# A minibinder on the helices and loops of a MarR-type protein

The binder covers two areas of a Deinococcus HTH MarR-type domain-containing protein: a patch of loops and short strands, and a helical face lined with charged and polar side chains. All structures and outcomes here are calculated, and any judgment of binding reflects a prediction rather than an experiment.

Target: MTQTLKKPIKHLEIRTYRRLAHIYLDNQEDLQEVLSDLGISNTEFDLLALVHANAGIAQQDLAAGLLVSAPNITYHVQRLAQRGLLERTSSGKFKCLHLTPEGTALIEKALPRVIQHHEEQFSGLSREEQLTLNHLLQRVKKDRDRRKKQRKNKESIST

Starting binder: SEEARRALRDLAKDMREDRRDFLRAVRRQYRRYREAGISPEDIRRYLRYAIAMFRAQLEDYRELFEIQARKARQ

Here is the predicted structure of the unmutated complex.
Amino acid sequence: MTQTLKKPIKHLEIRTYRRLAHIYLDNQEDLQEVLSDLGISNTEFDLLALVHANAGIAQQDLAAGLLVSAPNITYHVQRLAQRGLLERTSSGKFKCLHLTPEGTALIEKALPRVIQHHEEQFSGLSREEQLTLNHLLQRVKKDRDRRKKQRKNKESIST
Amino acid sequence: SEEARRALRDLAKDMREDRRDFLRAVRRQYRRYREAGISPEDIRRYLRYAIAMFRAQLEDYRELFEIQARKARQ
């Protein structure tokens, strides 16, 4: 294995990562403008949309469906509940989330805008290109998750 | 073409792996909810979104298969 001190721009993998990161950051900026008059952050929209699509979702399962870190989940749930946009109930050991009528109205106003934004975001690609991009990203994610699981299994056997 | 046939084999492999992984995850989550005392009716409701997302993913696979199969016949 040759360890060369190359500039990062010479590595395709680094260029690909940088492109993904810039697209993500630009998307976050664009979505914040799309949502600006609704008084919710991108994270709060994602949370409300997930609860809207999956009424009764347990709070501890939100992190798997969101693009942000778990430490902020409790803060956002508390803020949205204080604003009267969602409610928490107990079901067994879980705190389960439901939208209020006000939260439902807000997300139903926001969803068409966000959907239109994503349609425009990918409009420069053909349908086949969009499907291929989505599949390649799935493969990258799947391979990473498999490597992490295999590493964890080996550590358990060793200990 | 050989490229299209290879793409079909790769898609088939990826789809089989994704289906297996999804079913395993659903069974694990169902068991987790049941052990927490949640009713089967509520568990089905909680899993509805994940199932719908996987169905959409399967439709994406079907569309890609159709595109590659068409190329393989040309």

Each mutant is compared with its parent, the best design up to that point.

## Across the binder's two helices

How does R24Y/A36E/L64E fare? The modelled interface deteriorates sharply. Binder L64 packs against target L131, whereas glutamate only grazes it, plausibly a poor home for a charge. Y24 finds no steady partner, and E36 makes a backbone hydrogen bond to target K93. The pose also shifts, obscuring individual effects.

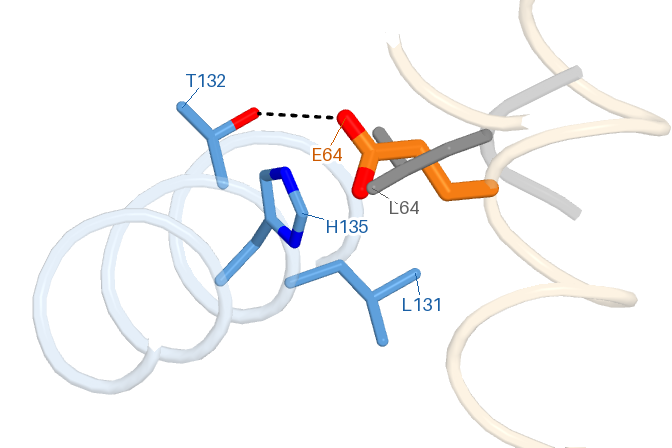
L64E beside target L131, T132 and H135, with the old side chain gray, the new one orange and target residues blue. The close-ups each come from a single predicted structure, whose polar contacts are dashed; a bond that most other predictions lack is treated as absent in the text.

What about E17D/R45L/Y49F? It scores far below the parent. The shorter D17 loses salt bridges to target K142 and R146. Leucine cannot replace R45's hydrogen bond to the backbone of target A55, and F49 keeps target A53 and N54 but leaves L50.

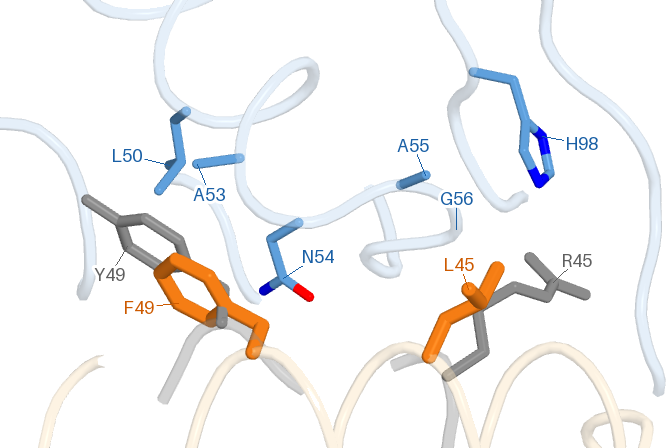
Y49F and R45L near target L50, A53, N54 and A55.

Where does D21Q/Q29M/D42F rank? Lower than the parent. Binder position 21 remains peripheral, while methionine gives up Q29's hydrogen bond to target D61. F42 packs against target C96 as binder Y46 loses it, perhaps merely trading one contact for another.

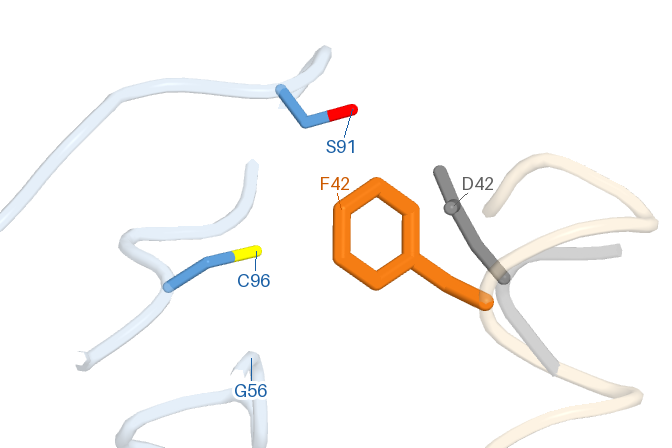
D42F near target G56, S91 and C96, with the old binder laid onto the new pose.

What follows from L11H/Q29K/L64N? It is strongly disfavored by the calculation, which cannot place the binder reliably. In the parent, L11 and L64 cover target H135 and L131, and Q29 bonds to target D61. Making both leucines polar may remove needed packing.

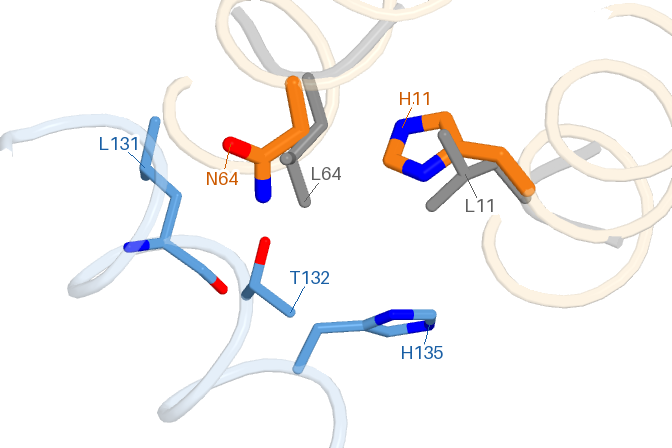
L64N and L11H near target L131, T132 and H135, with the mutant laid onto the parent's pose.

How does L11G/Q57F/E63D compare? It comes out far behind in the prediction, with an uncertain pose. Glycine removes the side chain lying on target H135, phenylalanine replaces the glutamine against target Q138, and aspartate shortens the acid paired with target R127. Any of these could matter.

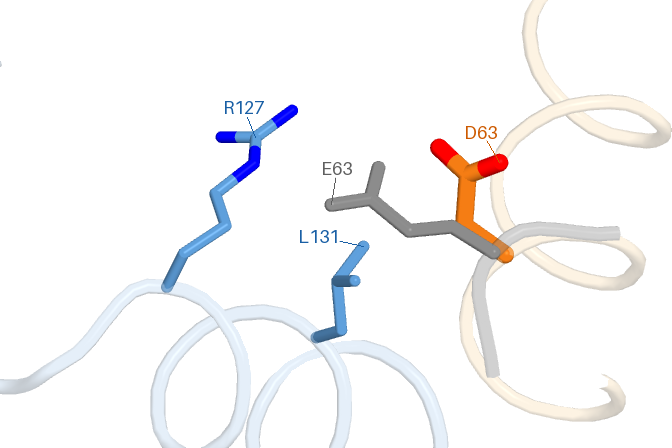
E63D beside target R127 and L131.

## The loop-and-strand patch and its surroundings

What does A7K/Y46F do? The ranking hardly moves, and the parent stays. Binder position 7 has no steady contact in either form. Y46 packs against target G56 and C96 and makes a backbone hydrogen bond to N54, while F46 only brushes N54. Those contacts seem dispensable here.

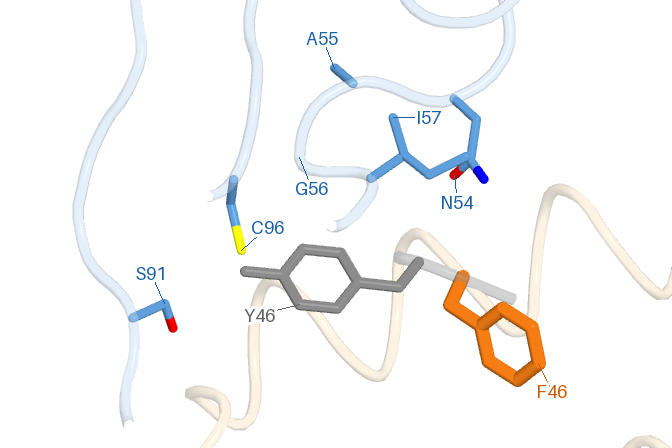
Y46F near target N54, G56 and C96.

And A36G/I38A? The modelled interface improves, making this the new parent. G36 trades packing on target F94 for a backbone-to-backbone hydrogen bond with K93, while A38 still meets F94. Binder G37, S39 and D42 gain hydrogen bonds to target G92 or S91. Smaller side chains may let the turn settle closer, although binder Y46 and Y49 lose some packing.

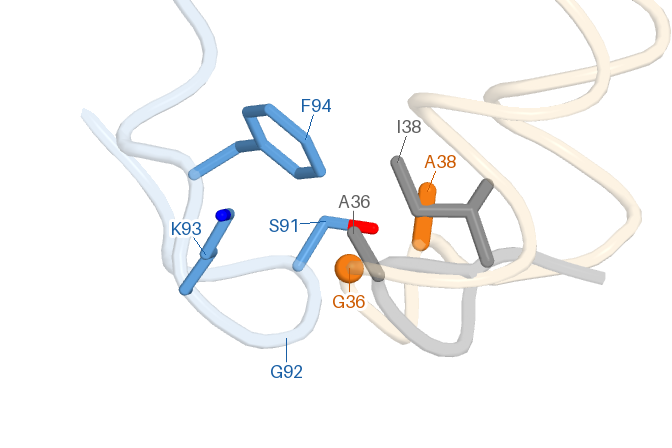
A36G and I38A beside target S91, G92, K93 and F94.

How is Y49I/Q57D/Y61K judged? It scores above the parent and replaces it. I49 keeps target N54 but leaves A53, and position 57 still only skims target Q138. K61 exchanges packing on target H135 for a hydrogen bond to Q138, despite the like charge of target K142 nearby. That bond may help, but other polar contacts disappear and no substitution is isolated.

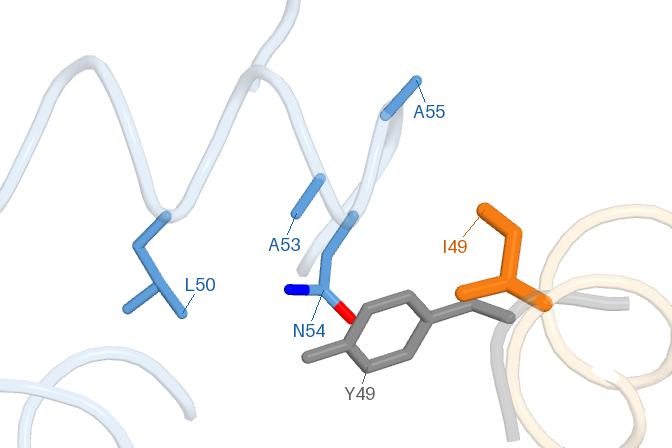
Y49I near target L50, A53 and N54.

What happens with R45E/K61I? It ranks much lower. Glutamate cannot donate R45's hydrogen bond to the backbone of target A55, nor can isoleucine supply K61's to target Q138. Both sites may prefer a long hydrogen-bond donor.

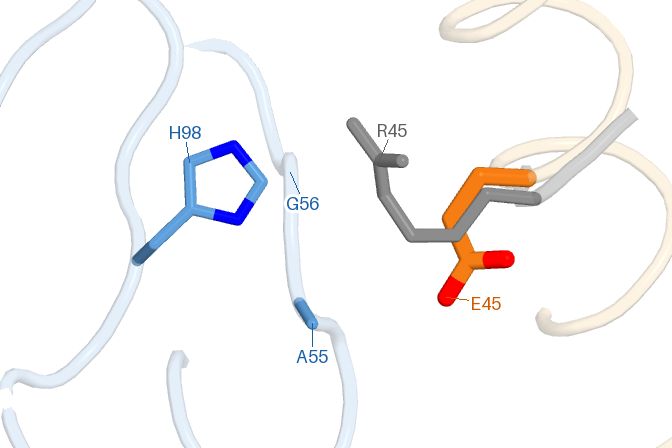
R45E near target A55, G56 and H98.

## The helical face and the contacts opposite it

Where does L11G/D21S/L64E land? Far below the parent, with no dependable pose. Binder D21 scarcely reaches target K142, so losing the leucines against target H135 and L131 is the likelier cause.

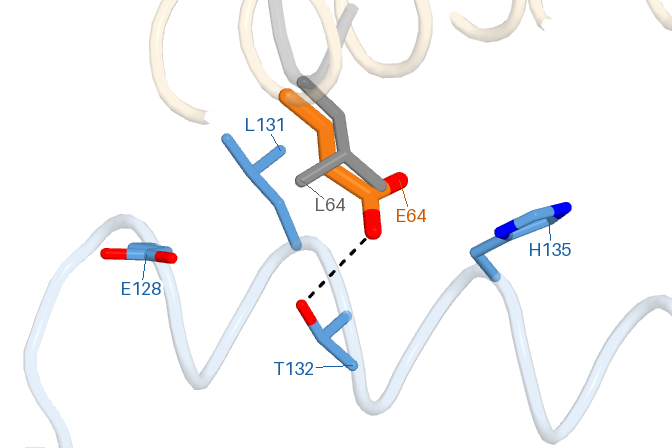
L64E near target E128, L131, T132 and H135.

What comes of Y46F/D60L? It comes out ahead in the prediction and is carried forward. Y46 has no steady contact in this parent, but F46 packs against target A58, F94 and C96. L60 gives target L131 a nonpolar partner in place of an acid, and binder R45 now bonds to the backbone of target G56. Since Y46F with A7K changes little, the gain may depend on D60L or the intervening substitutions.

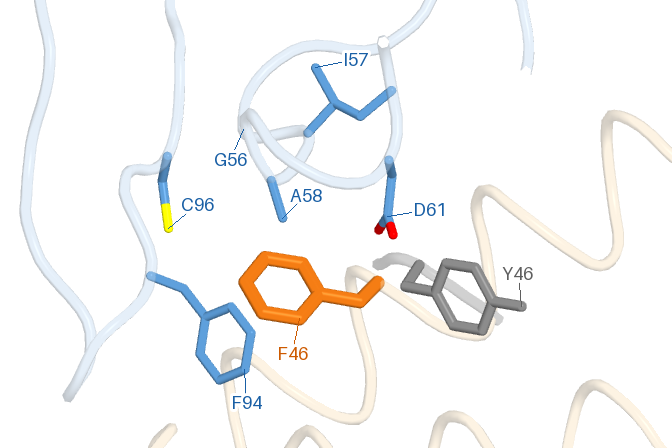
Y46F beside target A58, F94 and C96.

How does L11K/E17F perform? The modelled interface deteriorates greatly. Neither new side chain holds a steady contact, so L11's packing on target H135 and E17's salt bridge to target R146 both vanish. Binder D14 and K61 lose contacts too, suggesting wider loosening.

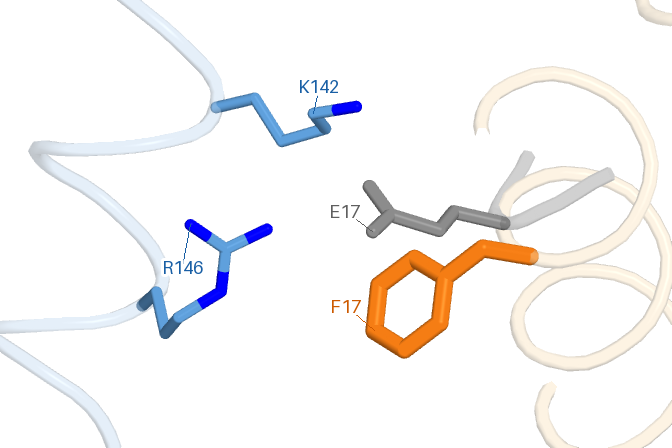
E17F near target K142 and R146.

What is the effect of D18N/R28H? It scores about level with the parent, which is kept. N18 turns a salt bridge with target K142 into a hydrogen bond, and position 28 has no steady partner either way. A neutral polar group appears adequate at binder position 18.

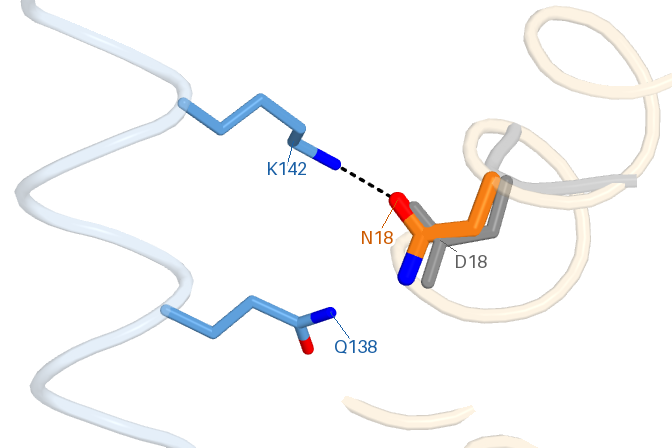
D18N beside target Q138 and K142.

## Around the binder's turn and second helix

What does the calculation make of A38V/R45F/I49V? It is heavily disfavored. V38 adds packing on target S91, but binder S39 loses its hydrogen bond there, possibly through crowding. F45 rests on target A55 without arginine's bond to the G56 backbone, and the shorter V49 loses target I57.

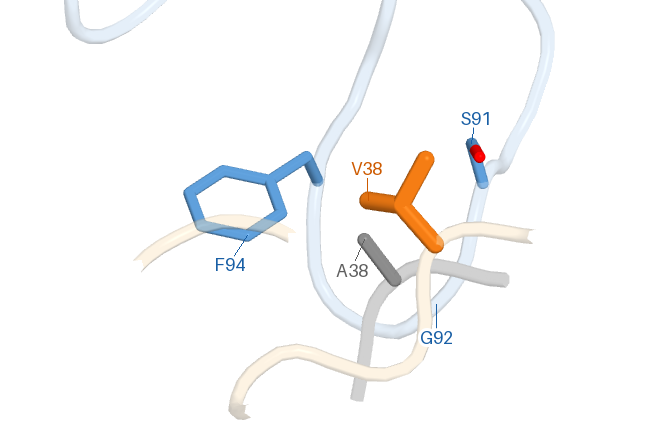
A38V beside target S91, G92 and F94.

How does the reversion I49Y/K61Y turn out? It ranks lower. Y49 adds packing on target L50, and Y61 returns to target H135, giving up the bond to Q138. Binder R45 also loses its bond to target G56. The added aromatic packing apparently fails to compensate.

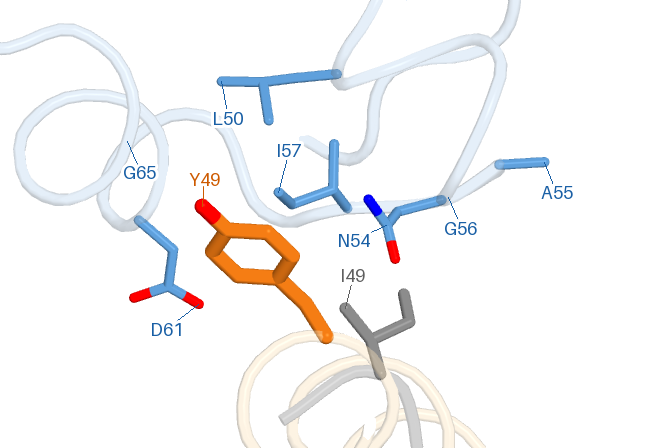
I49Y near target L50, N54 and I57.

What about Q29R/G36E/E63Q? This mutant falls behind in the prediction, although R29 gains a salt bridge to target D61. E36 packs against target K93 and F94 but loses glycine's backbone bond, and Q63 reduces the salt bridge with target R127 to a hydrogen bond. Binder F46 and R45 also lose contacts, which may outweigh the gain.

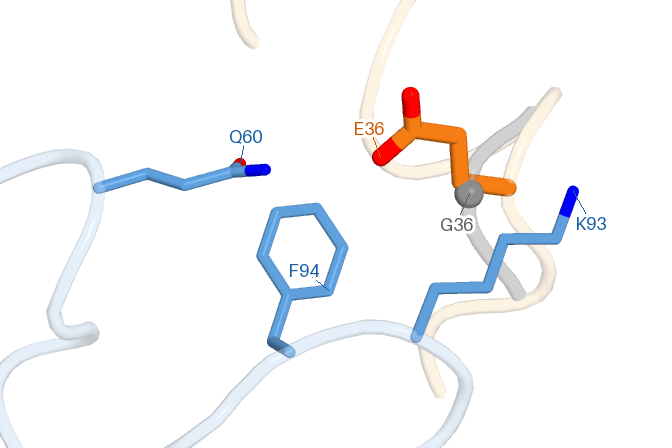
G36E near target Q60, K93 and F94.

Where does S39G/K71M stand? It scores below the parent. G39 preserves the backbone hydrogen bond to target S91, while methionine loses K71's salt bridge to target E128. That loss is the visible explanation, though a more flexible turn could contribute.

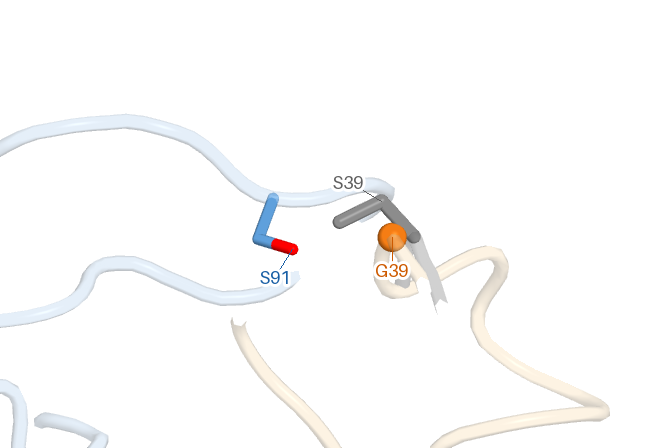
S39G beside target S91.

## What the target wants

The best design combines A36G/I38A, Y49I/Q57D/Y61K and Y46F/D60L. It ranks far above the start, with a confidently predicted interface.

Its sequence: SEEARRALRDLAKDMREDRRDFLRAVRRQYRRYREGGASPEDIRRFLRIAIAMFRADLELKRELFEIQARKARQ

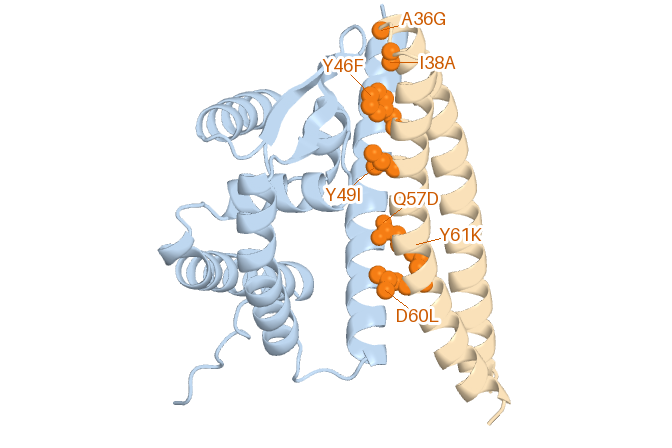
The final complex, with the target pale blue, the binder pale orange and side chains that differ from the start as orange spheres.

On the helical face, the predictions favor binder leucines at 11, 60 and 64 over target H135 and L131. Around them lie charge pairs: binder D14 and D18 with target K142, E17 with target R146, E63 with target R127, and K71 with target E128. Binder K61 donates a hydrogen bond to target Q138, and position 18 appears to tolerate asparagine.

At the loop-and-strand patch, they favor a compact binder turn, with G36 and A38 close to target S91 through F94. Binder Y33 bonds to target D61, R45 to the backbone of target G56. Nonpolar F46 sits against target A58, F94 and C96, and I49 against target N54 and I57.

The calculations discourage polar residues or glycine in place of L11, polar residues in place of L64, replacing R45 with a side chain unable to donate hydrogen bonds, and enlarging the turn's small residues. Because every mutant combines substitutions, these preferences are inferences from recurring patterns.